The binder covered a surface of the addiction module toxin RelE formed by its N-terminal strand and the helical stretch that follows, where nonpolar side chains lie among lysines and glutamates. All structures and binding outcomes here were predicted by computation, and none was measured.

Target sequence: MFKIKFKESVAKDLKKISKVEISKILTKIETDLPTKAEILPNLKGEFLGLKKYRIGDYRVIFCLLDETTILITRIGHRGSVYKVK

Starting minibinder, 66 residues: ESALVEILLDVALDQLAKEKGLSRKETRRRKRRIESSRSFEFDPSSSTLSFFRRLIKLIRRIEEEQ

Modelled complex:
């Protein structure tokens, strides 16, 4: 079973999201993401080692730190989550 | 304190408020009680979602004591 950790920077991402949507996102990260994390494809290019998980209009960017740990690095709306600035 | 911890607390309280039909006043009262509690500690080396589940249990336990 995966341990799920969030980078502190995700706090800024979550401030842009309503509490209702955050609750839904957290539930999917807890219950569904662990079953798919290893098989989801890596993102291209400058997102080395990162993977994407889709929840409705939102995207969760994460990596596998090791065989038992998922690190969530970004959470955001599909149109903006890939911007690295 | 950690912005992430504050967000998780607010989300957990919102979830309980919807579940139990709590007023905004009751929700704010619970938040203040939790923030003043020494039981409320986040260990950054542990699972973030385990911490979130522990918050929900703590909030419910405080409600049952009333």
């Amino acid at each position: 079973m995966f341990k799920i950790k969030f980078k502190e920077s995700v706090a800024k991402d979550l401030k842009k999201i309503s509490k209702v949507e955050i609750s839904k996102i957290l539930t999917k990260i807890e219950t569904d993401l662990p079953t798919k994390a290893e098989i989801l494809p890596n993102l291209k290019g400058e997102f080395l080692g990162l993977k994407k998980y889709r929840i409705g209009d939102y995207r969760v960017i994460f990596c596998l730190l090791d065989e038992t740990t998922i690190l969530i690095t970004r959470i955001g709306h599909r149109g903006s989550v890939y911007k690295v600035k | 304190e950690s912005a992430l911890v504050e967000i998780l607390l607010d989300v957990a309280l919102d979830q309980l408020a919807k579940e139990k039909g709590l007023s905004r006043k009751e929700t704010r009262r619970r938040k203040r009680r939790i923030e003043s509690s020494r039981s409320f500690e986040f260990d950054p080396s542990s699972s973030t979602l385990s911490f979130f589940r522990r918050l929900i249990k703590l909030i419910r336990r405080i409600e049952e004591e009333q």

The binder's first helix lay along target residues Glu8 to Ser23. Its third helix and the preceding loop met the target strand from Lys3 to Phe6, along with target Leu26, Ile29 and Glu30. Each variant was made from the parent sequence, meaning the best design up to that point. Swapped residues always belong to the binder, and the partners they touched belong to RelE.

The first variant combined S2Y and V11I. Ser2 had formed a hydrogen bond to target Glu8, and Val11, in the first helix, had rested against target Ile22 and Ser23. The pair was predicted to be very harmful. No reliable binding pose emerged, so there were no new contacts to read. Both side chains grew, and crowding was one possible cause.

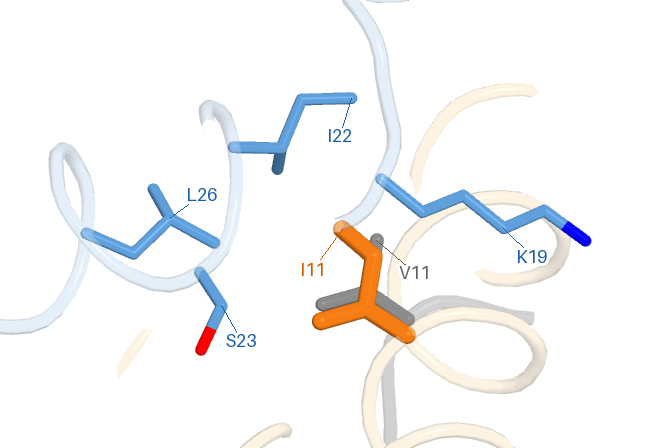
V11I beside target Lys19, Ile22, Ser23 and Leu26, with the old side chain in gray, the new one in orange and target residues in blue. In every panel, a dashed line is a polar contact in that particular model; the text goes by what most predictions agree on, which may be fewer bonds.

Q15N shortened a first-helix residue that had grazed target Ser23, while F52V removed a third-helix ring that had lain on target Leu26. Predictions marked this variant as strongly harmful. The binder could not be placed with confidence, perhaps because valine was too short to cover the leucine, although neither swap was tested alone.

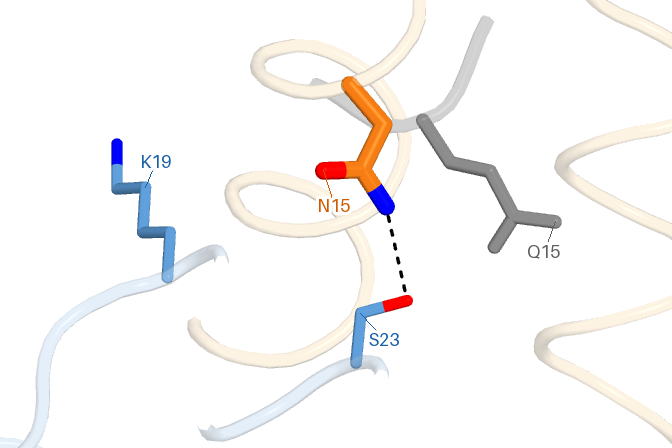
Q15N with target Lys19 and Ser23.

Next came K18R and L49I. Lys18 had touched target Val20, and Leu49, in the third helix, had sat among target Ile4, Phe6, Leu26, Ile29 and Glu30. These swaps were predicted to be helpful, and both entered the parent sequence. The new residues kept the same partners, and binder Leu4 gained contact with target Phe6. A small change in shape may have seated the binder better on this largely nonpolar patch.

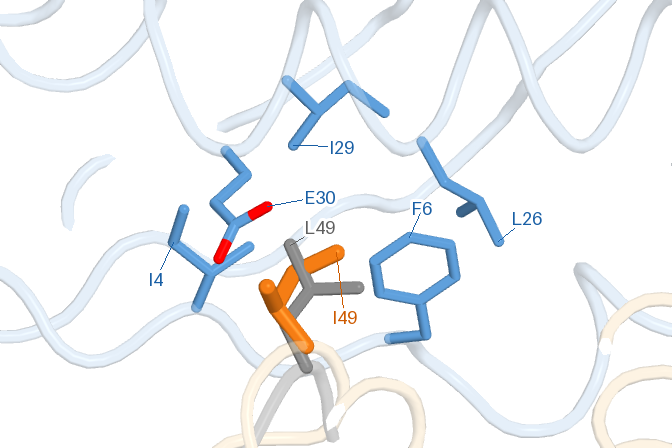
L49I among target Ile4, Phe6, Leu26, Ile29 and Glu30.

L4V, I7W, R18I and I49V were made together. Leu4 had contacted target Phe6, Ile7 had lain against target Ala11, Leu14 and Lys15, Arg18 had met target Val20, and Ile49 had filled the nonpolar patch. The computed effect was very harmful, leaving no dependable pose. Shrinking two nonpolar contacts while enlarging another plausibly spoiled the fit.

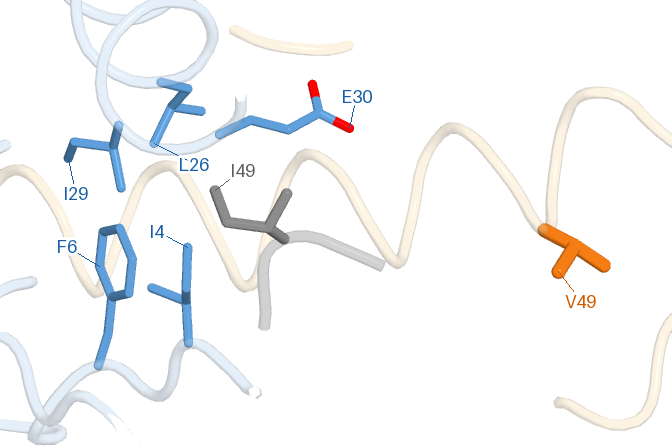
I49V, overlaid on the earlier design's pose, with target Ile4, Phe6, Leu26, Ile29 and Glu30.

Another variant carried L4S, D10A, S45I and S46A. Leu4 had leaned on target Phe6, whereas Asp10 had only brushed target Lys19 and the two loop serines had skimmed the target strand. The set was predicted to be severely harmful, and its placement was uncertain. Small, polar serine would be a poor partner for Phe6, but the other swaps could also have contributed.

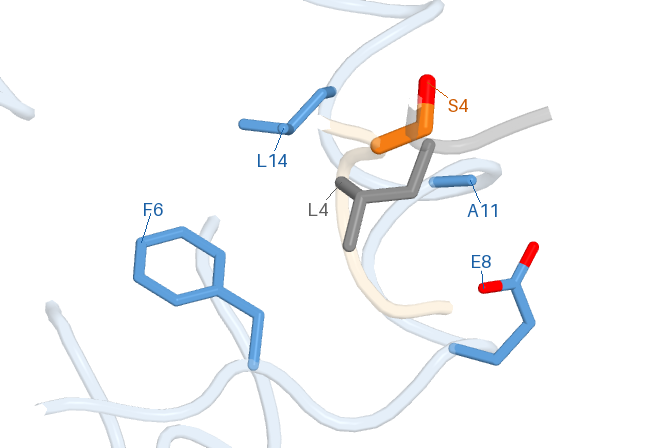
L4S, overlaid on the earlier design's pose, with target Phe6, Glu8, Ala11 and Leu14.

I7D, D14G, Q15T and S47N followed. Ile7 had covered target Ala11, Leu14 and Lys15, Asp14 had touched target Lys19, and Gln15 had hydrogen-bonded to target Ser23. Ser47 had contacted target Lys3 and bonded to the backbone of target Ile4. Modelling found the combination very harmful and gave no trustworthy complex. Likely liabilities included a charge facing nonpolar residues and a flexible glycine within the helix.

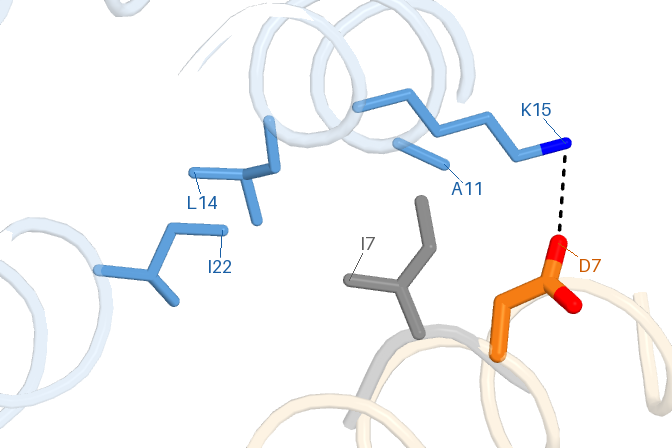
I7D with target Ala11, Leu14, Lys15 and Ile22.

Q15V replaced the glutamine bonded to target Ser23, and R30Y altered a second-helix residue with no lasting target contact. The result was predicted to be helpful, and both swaps were kept. Val15 only grazed Ser23, and Tyr30 found no steady partner. The hydrogen bond thus seemed dispensable, but the contacts did not explain the gain.

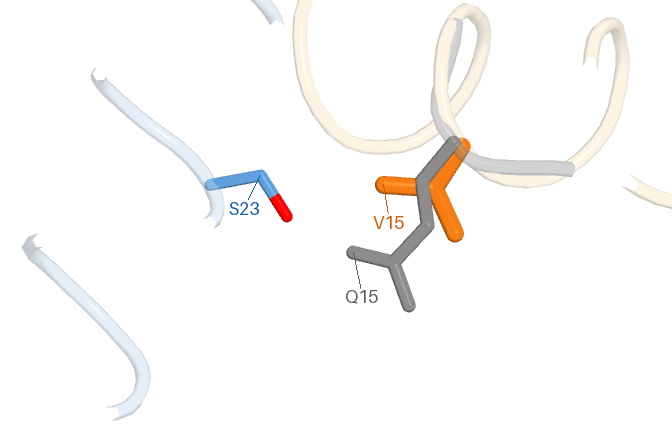
Q15V next to target Ser23.

L4I and F52M each exchanged one nonpolar residue for another. Leu4 had touched target Phe6 and bonded through its backbone to target Glu8, while Phe52 had covered target Leu26. Together they were predicted to be highly harmful, with no reliable pose. Position 4 may have tolerated branching near the backbone poorly, or position 52 may have needed a ring.

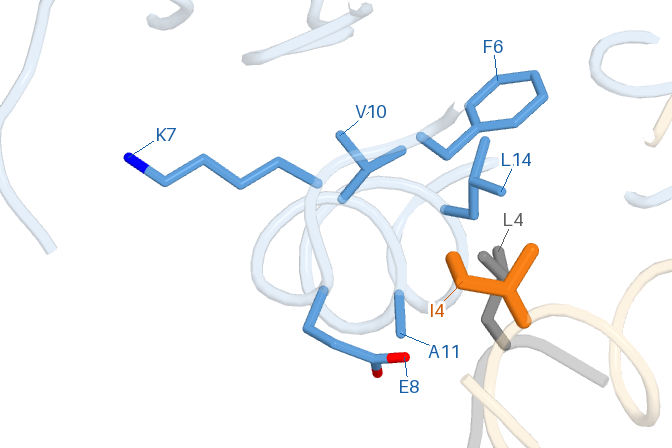
L4I with target Phe6, Lys7, Glu8, Val10, Ala11 and Leu14.

S2H and R18L lay at opposite ends of the first helix's footprint, where Ser2 had brushed target Glu8 and Arg18 had rested on target Val20. This pairing came out as very harmful in the predictions, and no convincing pose was found. Leucine might have lacked the reach of lysine or arginine, though the larger residue at position 2 was an equally possible cause.

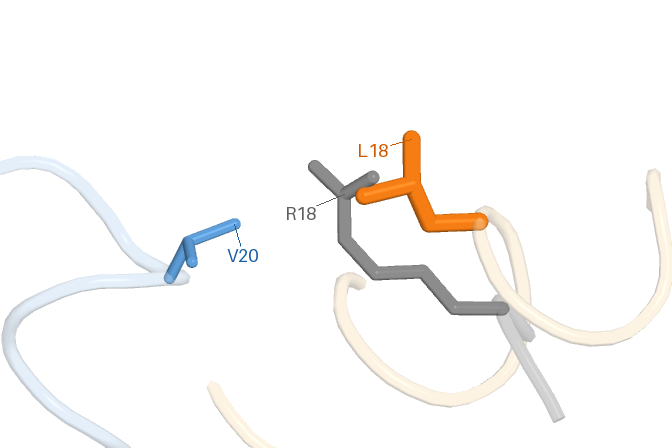
R18L beside target Val20.

D14Y changed the aspartate lying against target Lys19, and S47L changed the serine that had touched target Lys3 and bonded to the backbone of target Ile4. The variant was predicted to be strongly harmful. Tyr14 reached target Lys19 and Val20, and binder Leu4 gained target Ala11, but Leu47 only skimmed the strand. Binder Ala3 and Leu4 lost their backbone bonds to target Glu8, and binder Val11 lost target Lys19. These scattered losses probably outweighed the added packing.

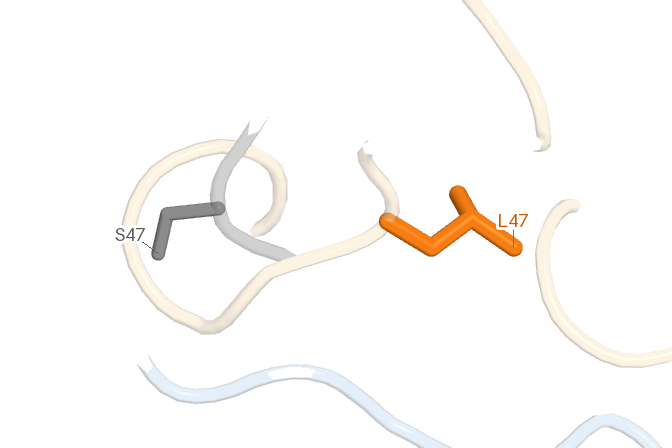
S47L, with the old binder overlaid on the new pose.

T48Q and F52Y both fell in the third helix. Thr48 had paired backbone to backbone with target Ile4, bonded to the backbone of target Phe6 and lain against target Lys5 and Phe6, while Phe52 had contacted target Leu26. The predicted effect was harmful. Tyr52 kept Leu26, Gln48 kept its Phe6 contacts and binder Leu4 gained target Ala11, but positions 47 and 48 both lost their bonds to target Ile4. Losing these with no replacement along the strand may have been the cost.

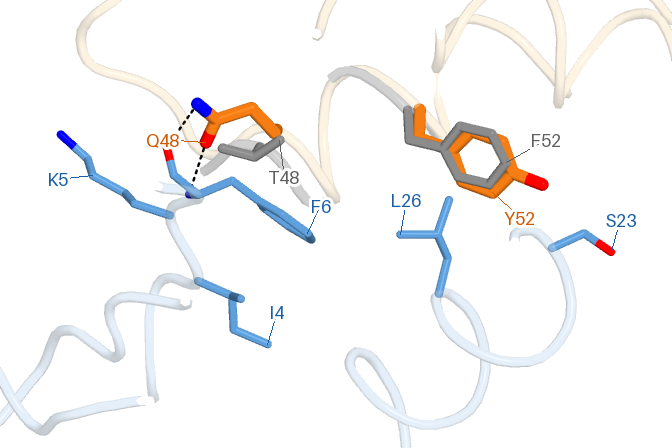
T48Q and F52Y with target Ile4, Lys5, Phe6, Ser23 and Leu26.

I49E and R53H altered the isoleucine in the nonpolar patch and the arginine that had formed a salt bridge with target Glu30. They were predicted to be very harmful, and the binder had no settled position. A glutamate at 49 would probably be costly to bury and repelled by Glu30, while mostly neutral histidine would be a weak substitute in the salt bridge.

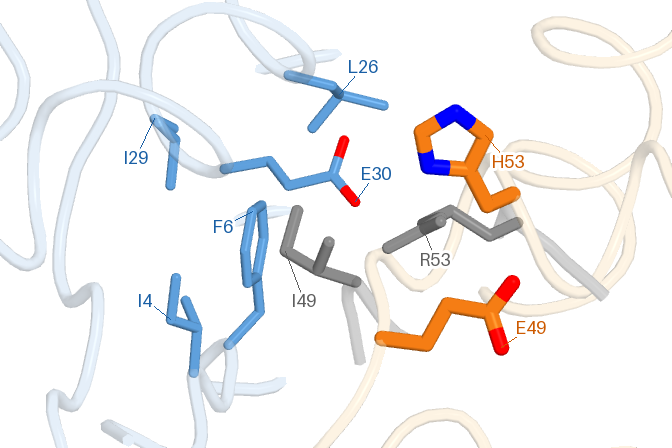
I49E and R53H, overlaid on the earlier design's pose, with target Ile4, Phe6, Leu26, Ile29 and Glu30.

D10L, V11A, S46Q and T48V spanned both contact regions. Asp10 and Ser46 had made only glancing contacts, but Val11 had sat against target Lys19, Ile22 and Ser23, and Thr48 had bonded to the target strand. Computation judged the variant severely harmful and produced no credible pose. Alanine may have left a gap, and valine lacked the threonine hydroxyl that likely bonded to the backbone of target Phe6.

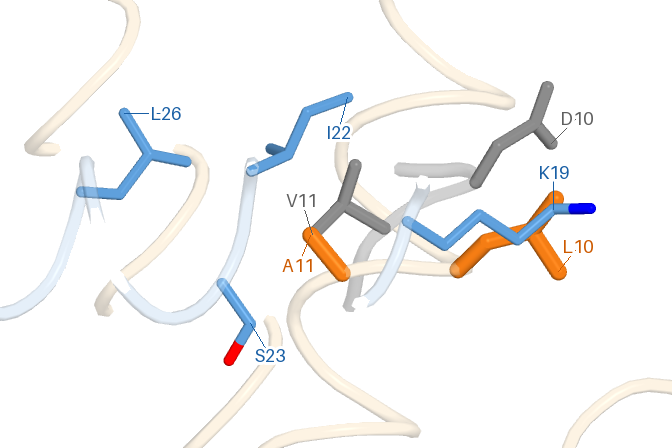
V11A and D10L with target Lys19, Ile22, Ser23 and Leu26.

S2D, A3S, I7L and D10S clustered near the binder's N terminus. Ser2 had grazed target Glu8, Ala3 had bonded to it through the backbone, Ile7 had covered target Ala11, Leu14 and Lys15, and Asp10 had brushed target Lys19. The swaps were predicted to be very harmful, with no dependable complex. Repulsion between binder Asp2 and target Glu8, or a mismatched shape at position 7, could have been responsible.

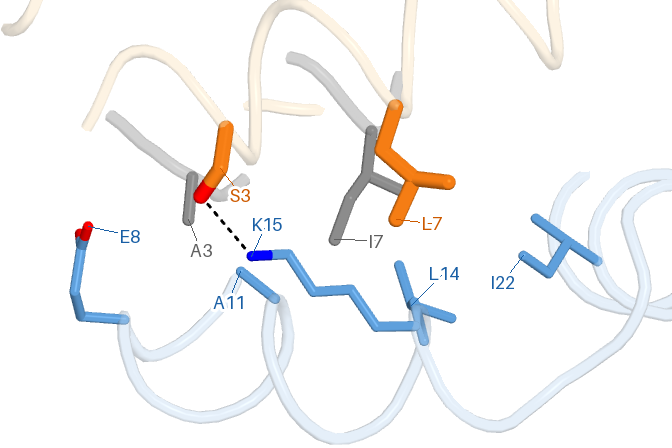
I7L and A3S with target Glu8, Ala11, Leu14, Lys15 and Ile22.

S47D was paired with I59A. Ser47 had contacted target Lys3 and bonded to the backbone of target Ile4, whereas Ile59, in the third helix, had no persistent target contact. This variant was predicted to be helpful and became the parent sequence. Asp47 stayed against Lys3 without the hydrogen bond, and Ala59 remained off the interface. A negative charge may have suited the lysine-bearing strand, although no salt bridge appeared and neither swap was isolated.

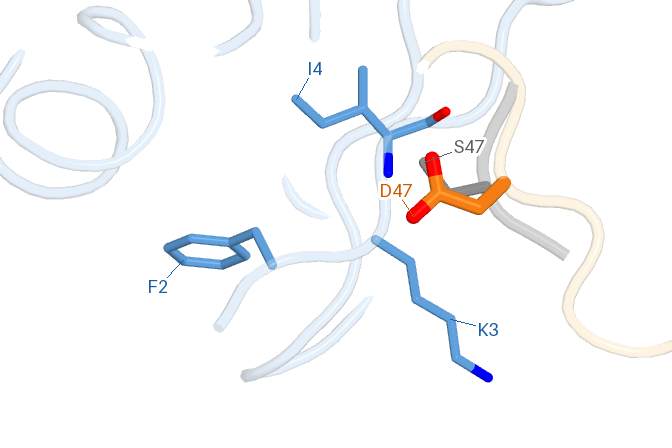
S47D with target Phe2, Lys3 and Ile4.

D10W and D47I removed two aspartates, the first glancing off target Lys19 and the second resting on target Lys3. The change was predicted to be harmless but no improvement, so the parent sequence stood. Trp10 still only grazed Lys19, while Ile47 paired its backbone with that of target Phe6. Binder Thr48 gave up target Ile4 and Phe6 for Lys3, binder Ser46 bonded to that lysine, and binder Leu4 gained target Ala11. The loop seemed to have shifted along the strand, trading one set of bonds for another.

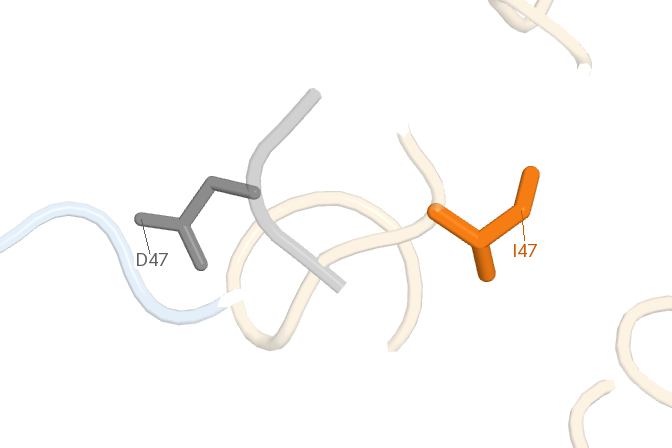
D47I, with the old binder overlaid on the new pose.

P44E, S46T, F52W and E63D were then combined. Pro44 and Glu63 had lacked steady target contacts, Ser46 had skimmed target Lys5, and Phe52 had lain on target Leu26. Predictions found the set helpful, and all four swaps were carried forward. Trp52 covered target Ser23 as well as Leu26, and the Glu44 backbone bonded to target Lys5, against which binder Thr48 no longer packed. Thr46 touched the strand only lightly, and Asp63 had no steady partner. The larger ring and the backbone amide freed by removing proline were both plausible contributors.

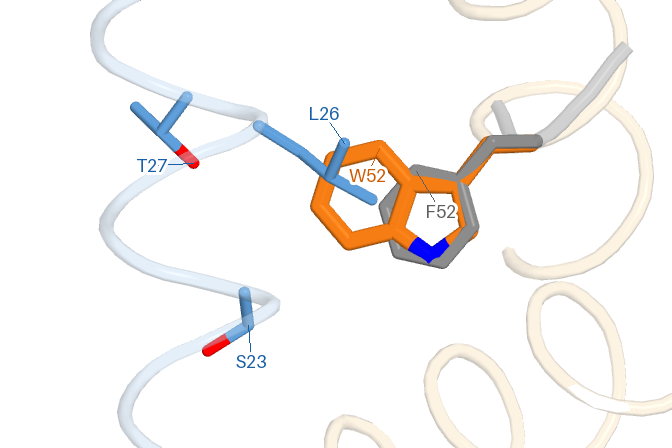
F52W with target Ser23, Leu26 and Thr27.

R33A changed a second-helix residue with no regular target contact, and S45D changed a loop serine whose backbone had bonded to target Lys3. The pair was predicted to be harmless, leaving matters about level, and was not adopted. Ala33 stayed off the interface, and Asp45 kept the same bond, which presumably depended little on this change of side chain.

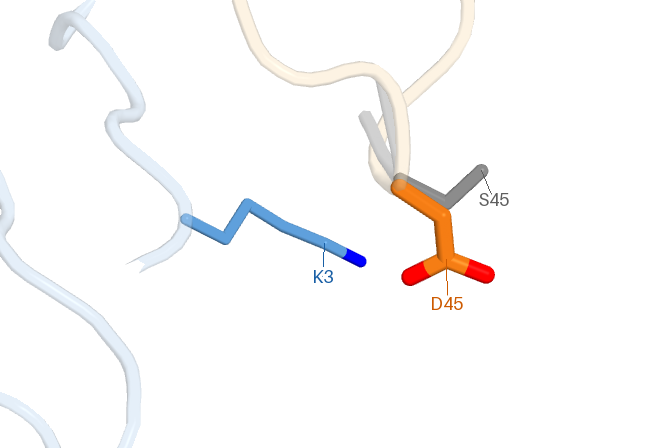
S45D beside target Lys3.

The best design overall carried Q15V, K18R, R30Y, P44E, S46T, S47D, L49I, F52W, I59A and E63D. Together these swaps were predicted to be very helpful relative to the start, and the interface was modelled with confidence.

Final sequence: ESALVEILLDVALDVLAREKGLSRKETRRYKRRIESSRSFEFDESTDTISFWRRLIKLARRIDEEQ

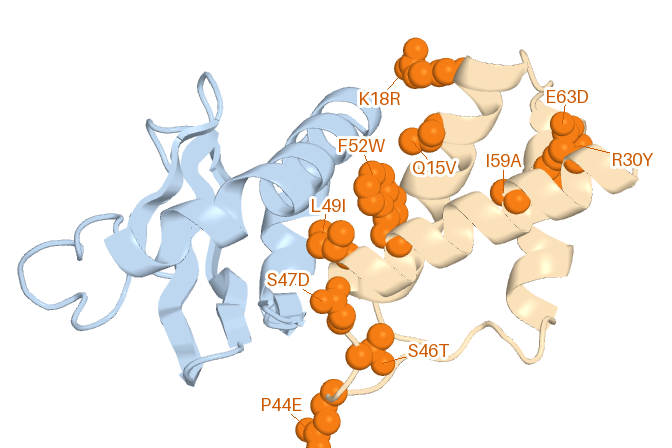
The whole final complex, with the target in pale blue, the binder in pale orange and side chains that differ from the start as orange spheres.

The predictions favored a binder that joined closely fitted nonpolar contacts to hydrogen bonds along the RelE strand. In the first helix, this meant Leu4 on target Phe6, Ile7 on target Ala11, Leu14 and Lys15, and Val11 on target Lys19, Ile22 and Ser23. These were flanked by the Ala3 backbone bond to target Glu8 and by Asp14 and a long Arg18 at target Lys19 and Val20. Along the strand, the favored arrangement used backbone bonds from positions 44, 45 and 48, a small polar residue such as aspartate at 47, and threonine at 48. In the third helix, it placed isoleucine at 49 in the nonpolar patch, a large aromatic ring at 52 over target Ser23 and Leu26, and arginine at 53 against target Thr27 and Glu30.

The predictions disfavored variants that put charged or polar residues at positions 4, 7 or 49, removed the ring at 52, replaced Thr48 or Arg53, or reshaped positions 4, 7 or 11 even conservatively. Because every variant held several swaps, these preferences for individual positions remained inferences.